Designing a nanobody against Tsx

The nanobody covers a patch of the ion channel protein Tsx made mostly of β-strands and adjoining loops, where aromatic side chains lie among polar and charged ones. All structures and outcomes here are computed, with each effect inferred from a predicted interface and never measured.

Target sequence: MSRYAPTALAAATLAVATFSSTAQAEGPQWSFANASVNYLDWSSGTEARTANNAAKSDFYYLELEGGAGYSWGEFYGFFDIENPGHDHFDEDSNGQDNFRTAGKVTSHLYLGDTPFSVYLHVYDFRDYGYNSREQDQILGFGYRHTFDNGLWVKPFIGAARVQSDGYTGMNGAMLGWVAGYDFKAFDQSFSLTNWHEQTFERDDDYLEQNYVGDKAGSIGTNGAVALWWHPHPAITTGVQYRYSDNKLGTPNQYQNAMIYSLKFNFL

Starting nanobody: QVQLQESGGGLVQAGGSLRLSCAASGSSHWILSMGWYRQAPGKQREFVAISTLYFADYAGSVKGRFTISRDNAKNTVYLQMNSLEPEDTAVYYCNVYLGGDHYWGQGTQVTVSA

Modelled complex:
């Protein structure tokens, strides 16, 4: 029954591992890989705002994450298992805590020696209790820049296409970025990171079929700001402020959570 | 206390190539950034290339000619220098970013003859 989502996620995971393995002799310009345990704690305000419309529930998730950069391009990806150990449909929560998976793969293919790139992005999500599925596909252009103080940014913009229950086709555009800044405090190593995705002109049929209750507006916001502590090469821990508006299946509502993360770095 | 071991410098003719390497040891903290700077006689030390956890960058004067790479397992950074020009003559310093501070190696001389 779940032929496409597990296959797509397995292929994405294998692609990341394959690129890491094939680049080993030359060495990438940068690389990382980790596995993590994460707890997402929705704000009480979010729980109140969503109580009557796909109410949000806190959850644990496991994540495998990695990336590598080369002279010609770069790749990044993750694979998440949400509510590990739960049944596909979680009877105790009446489906709020179903077993779910999510994954993303992104790539910048560099345009010569310029800071510009072709940008590719696939996000895949599945709720195994409701058998709901979504795959977002972005094709566009990216840019990369480092500021004198060490802040780096990788903004992108692209056309969006979606494969979902009840709608498959063009789904507006996305503008987003990933940014980071490494610093020292208390003789310790820290990082501040942010990812942000802003969607525009999402299709009315997509919104009607994939949002609970009322139809969502065509603009959506999704992102996180995170503070990371790196006490050891093998261990990173952090807190993330997760924010969303008119996204994640909940129409016209601002949503926020704190995520508490423990990463085990192996590359 | 981090220690840096640089190698690969030398004398080369214009148009030639060199590969520098630098291994870092003696740190219990994660080394987030490793890179290269250079200093020509009578000039200030200038940025050449850096590799962070998510990003690599280059000075404009070396883009397309120099390539940084990194082996996290060995805490080692490399600089492949191609199409060398006399203006590239300098002492090249390994740089390690550790706990918010930069640490420097003793440098390796690169001399490019016309």
């Amino acid at each position: 029954m779940s032929r496409y989502a597990p296959t797509a996620l397995a292929a994405a995971t294998l692609a990341v591992a394959t690129f890491s393995s094939t680049a080993q002799a030359e060495g990438p310009q940068w690389s990382f890989a980790n596995a993590s345990v994460n707890y997402l704690d929705w704000s009480s305000g979010t729980e109140a705002r969503t109580a009557n419309n796909a109410a949000k529930s806190d959850f644990y998730y496991l994540e495998l994450e990695g990336g590598a950069g080369y002279s010609w391009g770069e790749f990044y990806g993750f694979f998440d298992i949400e509510n590990p150990g739960h049944d596909h449909f979680d009877e105790d929560s009446n489906g709020q805590d179903n077993f779910r998976t999510a994954g993303k793969v992104t790539s910048h293919l560099y345009l010569g020696d310029t800071p510009f790139s072709v940008y590719l992005h696939v996000y895949d999500f599945r709720d195994y209790g409701y058998n709901s599925r979504e795959q977002d596909q972005i094709l566009g252009f990216g840019y990369r820049h480092t500021f004198d103080n060490g802040l780096w940014v990788k903004p992108f913009i692209g056309a969006a296409r979606v494969q979902s229950d009840g709608y498959t086709g063009m789904n507006g555009a996305m503008l987003g970025w990933v940014a980071g800044y490494d610093f020292k405090a208390f003789d310790q190593s820290f990082s501040l990171t942010n990812w942000h995705e802003q969607t525009f002109e999402r299709d009315d049929d997509y919104l009607e079929q994939n949002y609970v209750g009322d139809k969502a507006g065509s603009i959506g916001t999704n992102g996180a700001v995170a503070l990371w502590w790196h006490p050891h090469p093998a261990i990173t821990t952090g807190v993330q402020y997760r924010y969303s508006d008119n996204k994640l299946g909940t129409p016209n509502q601002y949503q926020n959570a704190m995520i508490y993360s423990l990463k085990f770095n192996f590359l | 206390q981090v220690q840096l071991q640089e190698s690969g410098g030398g004398l080369v003719q214009a148009g030639g190539s060199l590969r520098l390497s630098c291994a870092a040891s003696g740190s219990s903290h994660w080394i987030l950034s490793m890179g290269w700077y250079r200093q020509a006689p009578g000039k200030q030390r200038e940025f050449v290339a850096i590799s962070t956890l998510y990003f690599a960058d280059y000075a404009g004067s070396v883009k397309g000619r120099f390539t940084i790479s990194r082996d996290n397992a060995k805490n080692t950074v490399y600089l492949q220098m191609n199409s060398l020009e006399p203006e590239d003559t300098a002492v090249y310093y390994c740089n390690v970013y550790l706990g918010g501070d930069h640490y420097w190696g003793q440098g390796t001389q690169v001399t490019v003859s016309a």

Numbering runs sequentially along each chain, without an antibody scheme. At the start, the binder's CDR1 lies against target His230, Pro233 and Asn265. CDR2 reaches from target Gln29 and Phe32 to Thr146, Trp152 and Lys154, CDR3 meets target Phe183 and Lys184, and the framework touches target Gly27, Pro28 and Ser31. Each step makes substitutions in the binder and is compared with the best design so far.

Our model suggests that F55Q, in CDR2, has little effect on recognition of the target. Binder Phe55 packs against target Arg144, His145, Thr146, Trp152 and Lys154. Glutamine keeps the Trp152 contact and hydrogen bonds to Thr146, which may offset the lost packing. Phe55 stays.

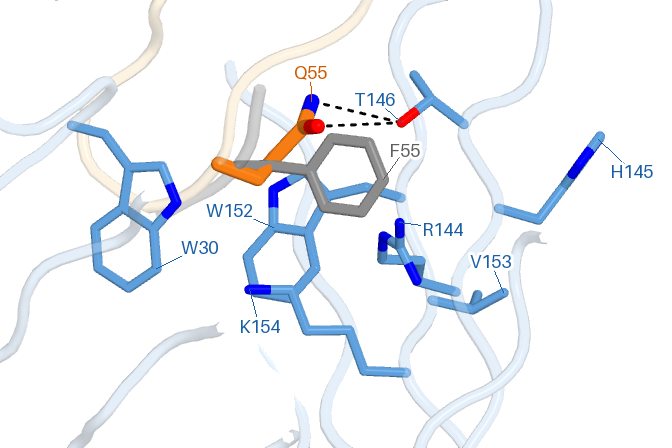
F55Q near target Thr146 and Trp152, with the old side chain gray, the new one orange and target residues blue. These views use one predicted model apiece and draw its polar contacts as dashes; a bond that most other predictions lack is treated as absent in the text.

Under Y54L+G99P+G100H, predicted binding is far worse, and the set is dropped. Binder Tyr54 in CDR2 rests on target Phe32 and Trp152, while the two CDR3 glycines only graze the area around target Lys184. The variant has no reliable pose to inspect. Replacing both glycines may restrict the loop, but no single substitution can be blamed.

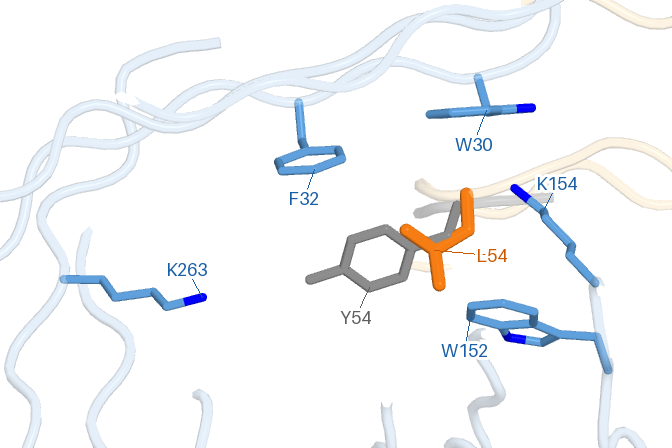
Y54L laid onto the earlier design's pose, near target Phe32, Trp152 and Lys154.

The G99P+D101N variant shows much poorer predicted binding and is also dropped. Asparagine lacks the charge behind binder Asp101's salt bridge to target Lys184, and proline stiffens CDR3. Again the model cannot place the binder with confidence. G99P is common to both this variant and the previous one, which makes it a suspect without isolating it.

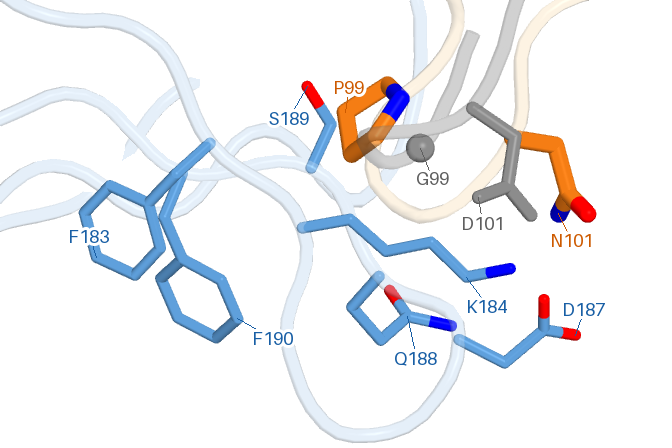
G99P+D101N laid onto the earlier design's pose, near target Lys184, Gln188 and Ser189.

With A56P, predicted binding goes down sharply, so Ala56 remains. This CDR2 alanine packs against target Gln29, and no dependable pose emerges with proline in its place. Proline removes a backbone NH and limits backbone angles, so it may distort a stretch that carries much of the interface.

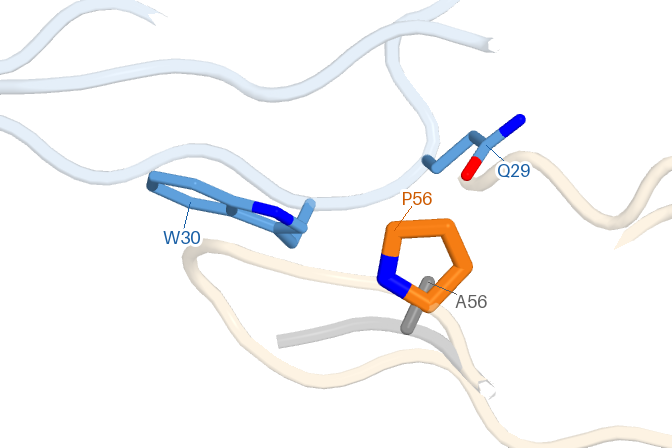
A56P laid onto the earlier design's pose, beside target Gln29 and Trp30.

Y54H+Y97F likely favors complex formation, and it becomes the best design so far. Like the tyrosine, binder His54 packs on target Phe32 and Trp152 and makes a backbone hydrogen bond to Lys154. In CDR3, Phe97 loses the hydrogen bond to the backbone of target Phe183 and only brushes target residues 148 to 150. Elsewhere, binder His29 gains a hydrogen bond to the backbone of target Asp187, and binder Leu53 leaves target Phe32. These mixed changes do not show which substitution helps.

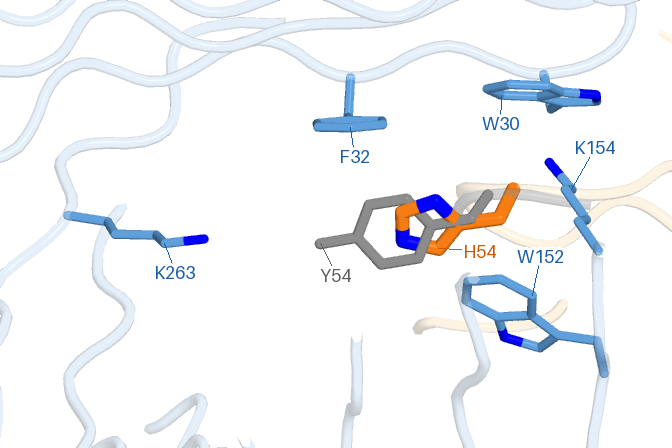
Y54H beside target Phe32, Trp152 and Lys154.

Our model suggests that H29G+G99A hinders recognition of the target, so the pair is set aside. Binder His29 in CDR1 packs against and hydrogen bonds to target Asp187 and Gln188, whereas glycine merely grazes Pro233. Position 99 touches the target only lightly either way. Binder Leu32 and Leu98 also lose their packing on target His230 and Lys184, respectively, so both loops seem to loosen.

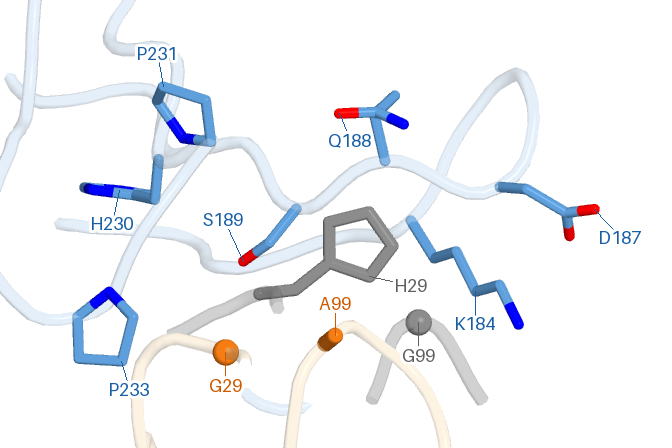
H29G+G99A near target Lys184, Asp187, Gln188 and Pro233.

Under H29G+W30R+G99A, predicted binding is far better, and all three are carried forward. Only W30R separates this variant from the previous one, so it earns the credit in this background. Binder Trp30 packs on target His230, Pro233 and Asn265, with a backbone hydrogen bond to Ser189. Arg30 keeps the Pro233 and Asn265 packing and hydrogen bonds to Asn265 and the backbone of Leu267, while Gly29 and Ala99 make only light contact. A flexible side chain may fit here more easily than the broad, rigid indole.

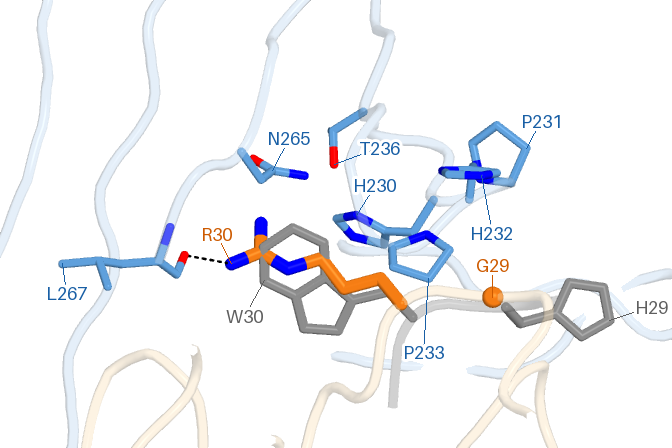
W30R and H29G beside target His230, Pro233, Asn265 and Leu267.

The T52V+L53Y variant shows essentially unchanged predicted binding and is not kept. In CDR2, Val52 is as peripheral as the threonine, while Tyr53 packs on target Phe32, which the leucine only skims. Binder Leu32, His54 and Ile68 gain packing too, but Arg30 loses its hydrogen bonds. The gains and losses may cancel.

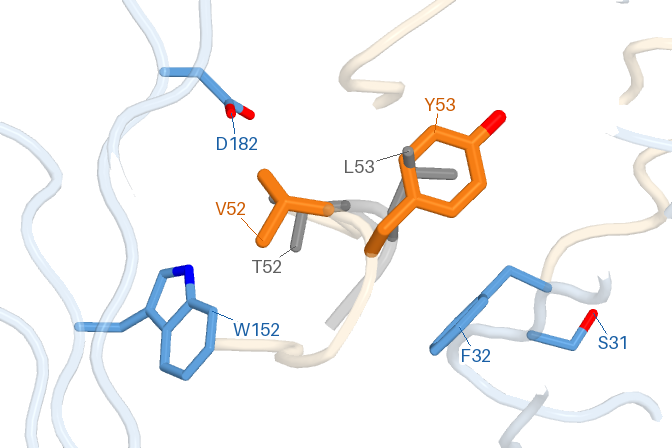
T52V+L53Y near target Ser31, Phe32, Trp152 and Asp182.

With G100Y, predicted binding goes down, and the glycine is retained. Binder Gly100 lies lightly against target Lys184, Gln188 and Ser189, whereas tyrosine hydrogen bonds to target Tyr181. That new bond evidently does not compensate, perhaps because the large ring forces CDR3 to sit differently.

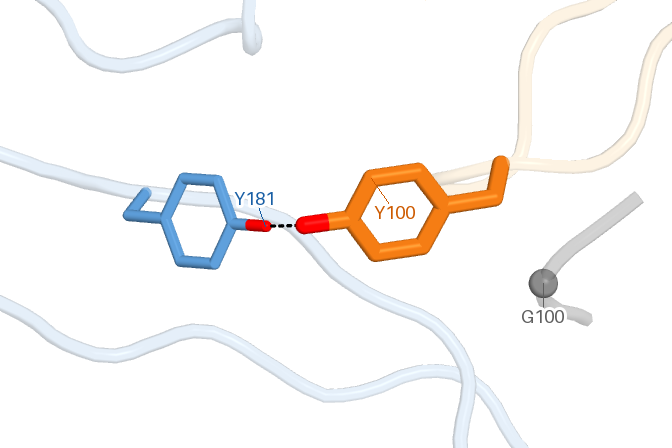
G100Y near target Tyr181, with the old binder laid onto the new pose.

L98A likely favors complex formation and gives the new best design so far. Binder Leu98 has no consistent target contact, and alanine only brushes target Ser189. The gains come nearby: binder Phe97 packs on target Lys184, and the Ala99 backbone hydrogen bonds to Ser189. Binder Leu53 also returns to target Phe32. Trimming the leucine probably lets CDR3 settle closer to the strands.

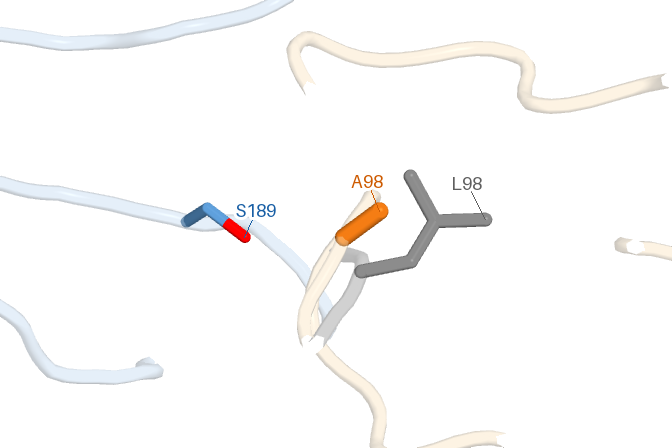
L98A beside target Ser189.

Our model suggests that A56L+G100A severely hinders recognition of the target, and the pair is discarded. Binder Ala56 packs on target Gln29, and the Gly100 backbone now hydrogen bonds to target Ser189. Both substitutions add bulk at close contacts, but with no trustworthy pose their effects cannot be separated.

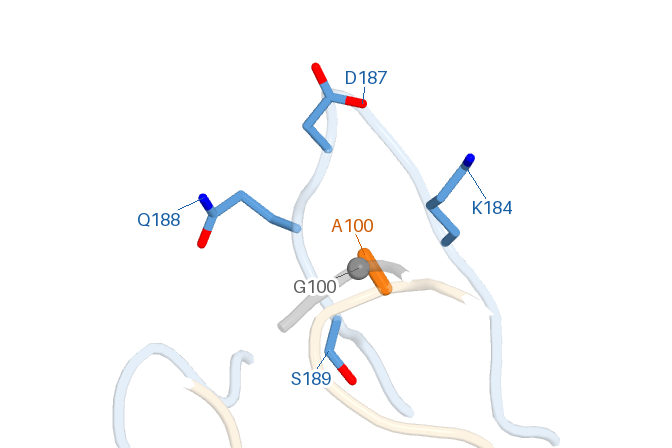
G100A near target Lys184, Asp187, Gln188 and Ser189.

Under R30L, predicted binding is about the same, so Arg30 stays. Leucine packs on target His230 and Asn265 but gives up the Pro233 contact and arginine's hydrogen bonds, while binder Asn72 gains a hydrogen bond to target Ser31. Arginine's charge and hydrogen bonds therefore look dispensable, and the earlier gain may owe more to removing tryptophan.

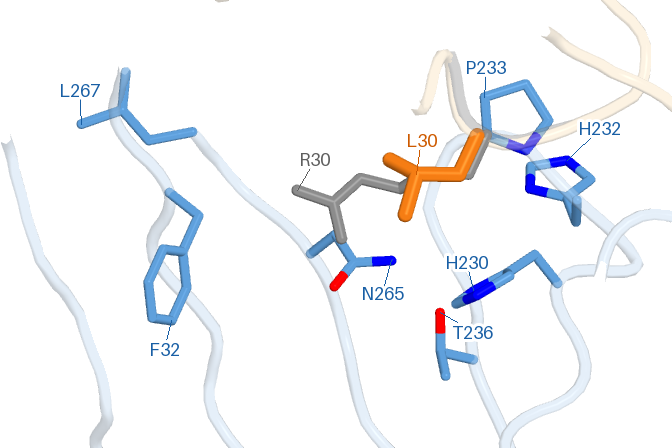
R30L beside target His230, Pro233, Asn265 and Leu267.

The L53I+A56Y variant shows poorer predicted binding and is not adopted. Binder Ile53 packs on target Phe32 as leucine does. Tyr56 keeps the target Gln29 contact, extends to target Trp30, Tyr70 and Tyr110, and hydrogen bonds to the Tyr70 backbone. Yet binder Arg30 loses its hydrogen bonds, hinting that the wider contact shifts the binder's overall fit.

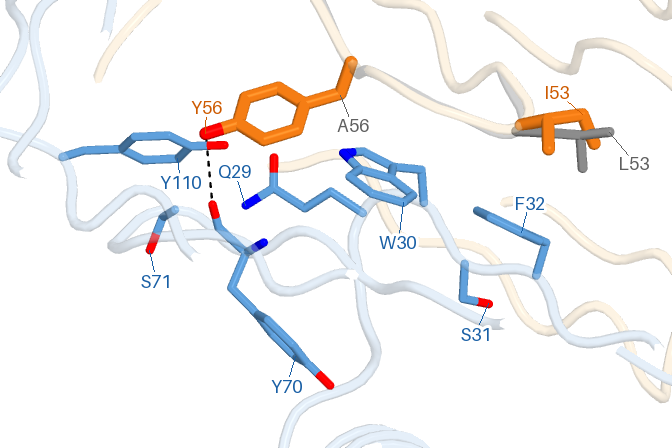
L53I+A56Y among target Gln29, Trp30, Phe32, Tyr70 and Tyr110.

With S51N, predicted binding goes down, so the CDR2 serine stays. Both side chains can donate a hydrogen bond, and both residues bond to the backbone of target Gln29. The contacts do not explain the loss, though asparagine's extra size may matter.

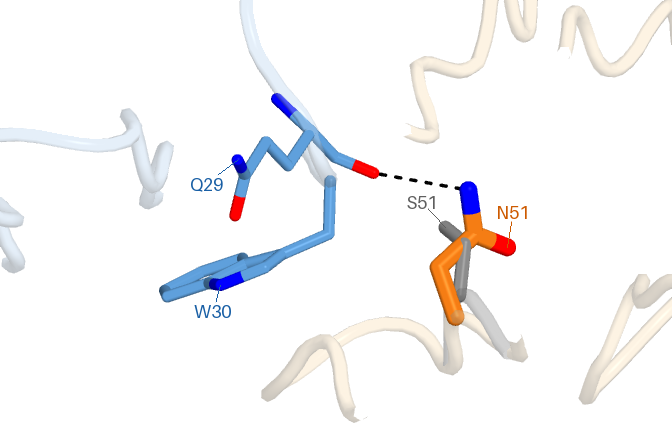
S51N beside target Gln29 and Trp30.

T52P+D57Q likely disfavors complex formation strongly and is dropped. Binder Pro52 remains peripheral, and Gln57 packs on target Thr146 without the aspartate's hydrogen bond. Binder Ser51 and Ala56 lose target Gln29, which instead meets framework Thr67, Ser69 and Arg70, and binder Leu53 loses target Phe32. CDR2 appears displaced, possibly by the proline, although the pair leaves that uncertain.

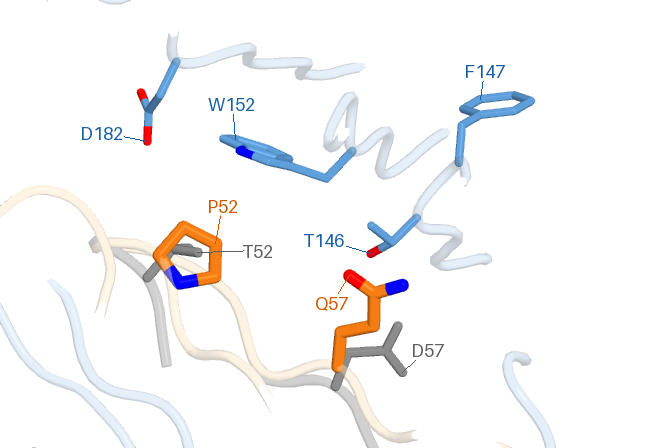
T52P+D57Q near target Thr146, Trp152 and Asp182.

Our model suggests that H54G+D57E leaves recognition of the target much as it was, and the pair is not kept. Binder Gly54 loses the packing on target Phe32 and Trp152 but preserves the backbone hydrogen bond to Lys154. Glu57 only grazes target Thr146, and binder Leu53 comes off Phe32. Neither the ring at 54 nor the hydrogen bond at 57 seems essential.

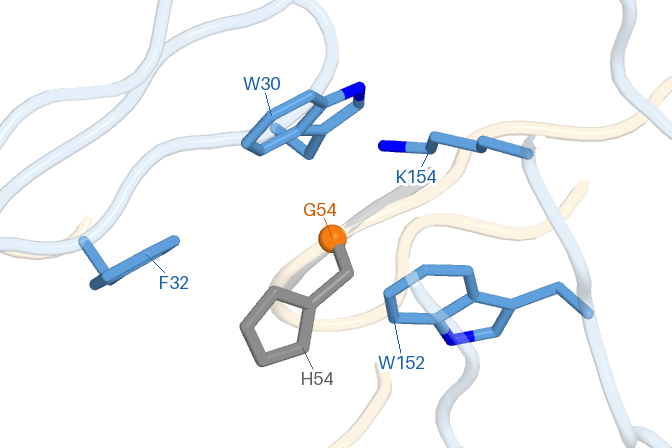
H54G beside target Phe32, Trp152 and Lys154.

The best design overall carries H29G+W30R+Y54H+Y97F+L98A+G99A. It has a confidently modelled interface and is predicted to bind far better than the start.

Final nanobody: QVQLQESGGGLVQAGGSLRLSCAASGSSGRILSMGWYRQAPGKQREFVAISTLHFADYAGSVKGRFTISRDNAKNTVYLQMNSLEPEDTAVYYCNVFAAGDHYWGQGTQVTVSA

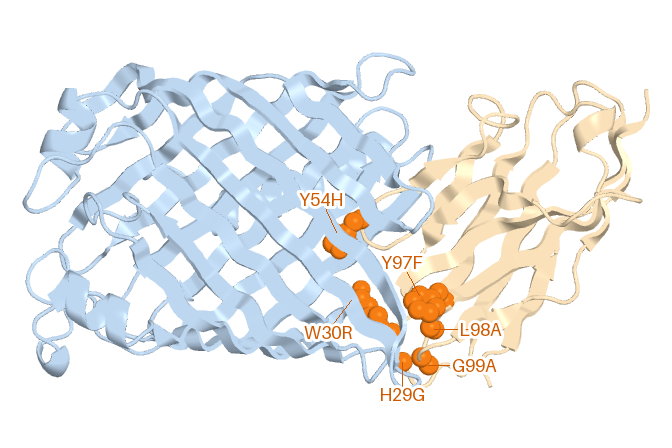
The final complex, with the target pale blue, the binder pale orange and side chains that differ from the start as orange spheres.

Against this Tsx surface, the predictions favor arginine or leucine at binder position 30, facing target His230 and Asn265, over tryptophan. In CDR2 they favor small residues, Ser51 and Ala56, against target Gln29. Position 54 can shed its side chain while its backbone holds target Lys154, and position 55 accepts phenylalanine or glutamine against target Trp152. In CDR3 they favor Phe97 on target residues 182 to 184, followed by a compact Ala98, Ala99 and Gly100, with the last two bonding through their backbones to target Ser189. They disfavor proline at 56, asparagine at 51 and tyrosine at 100. Proline at 52 or 99 and larger side chains at 56 also look risky, though these appear only in combination with other substitutions.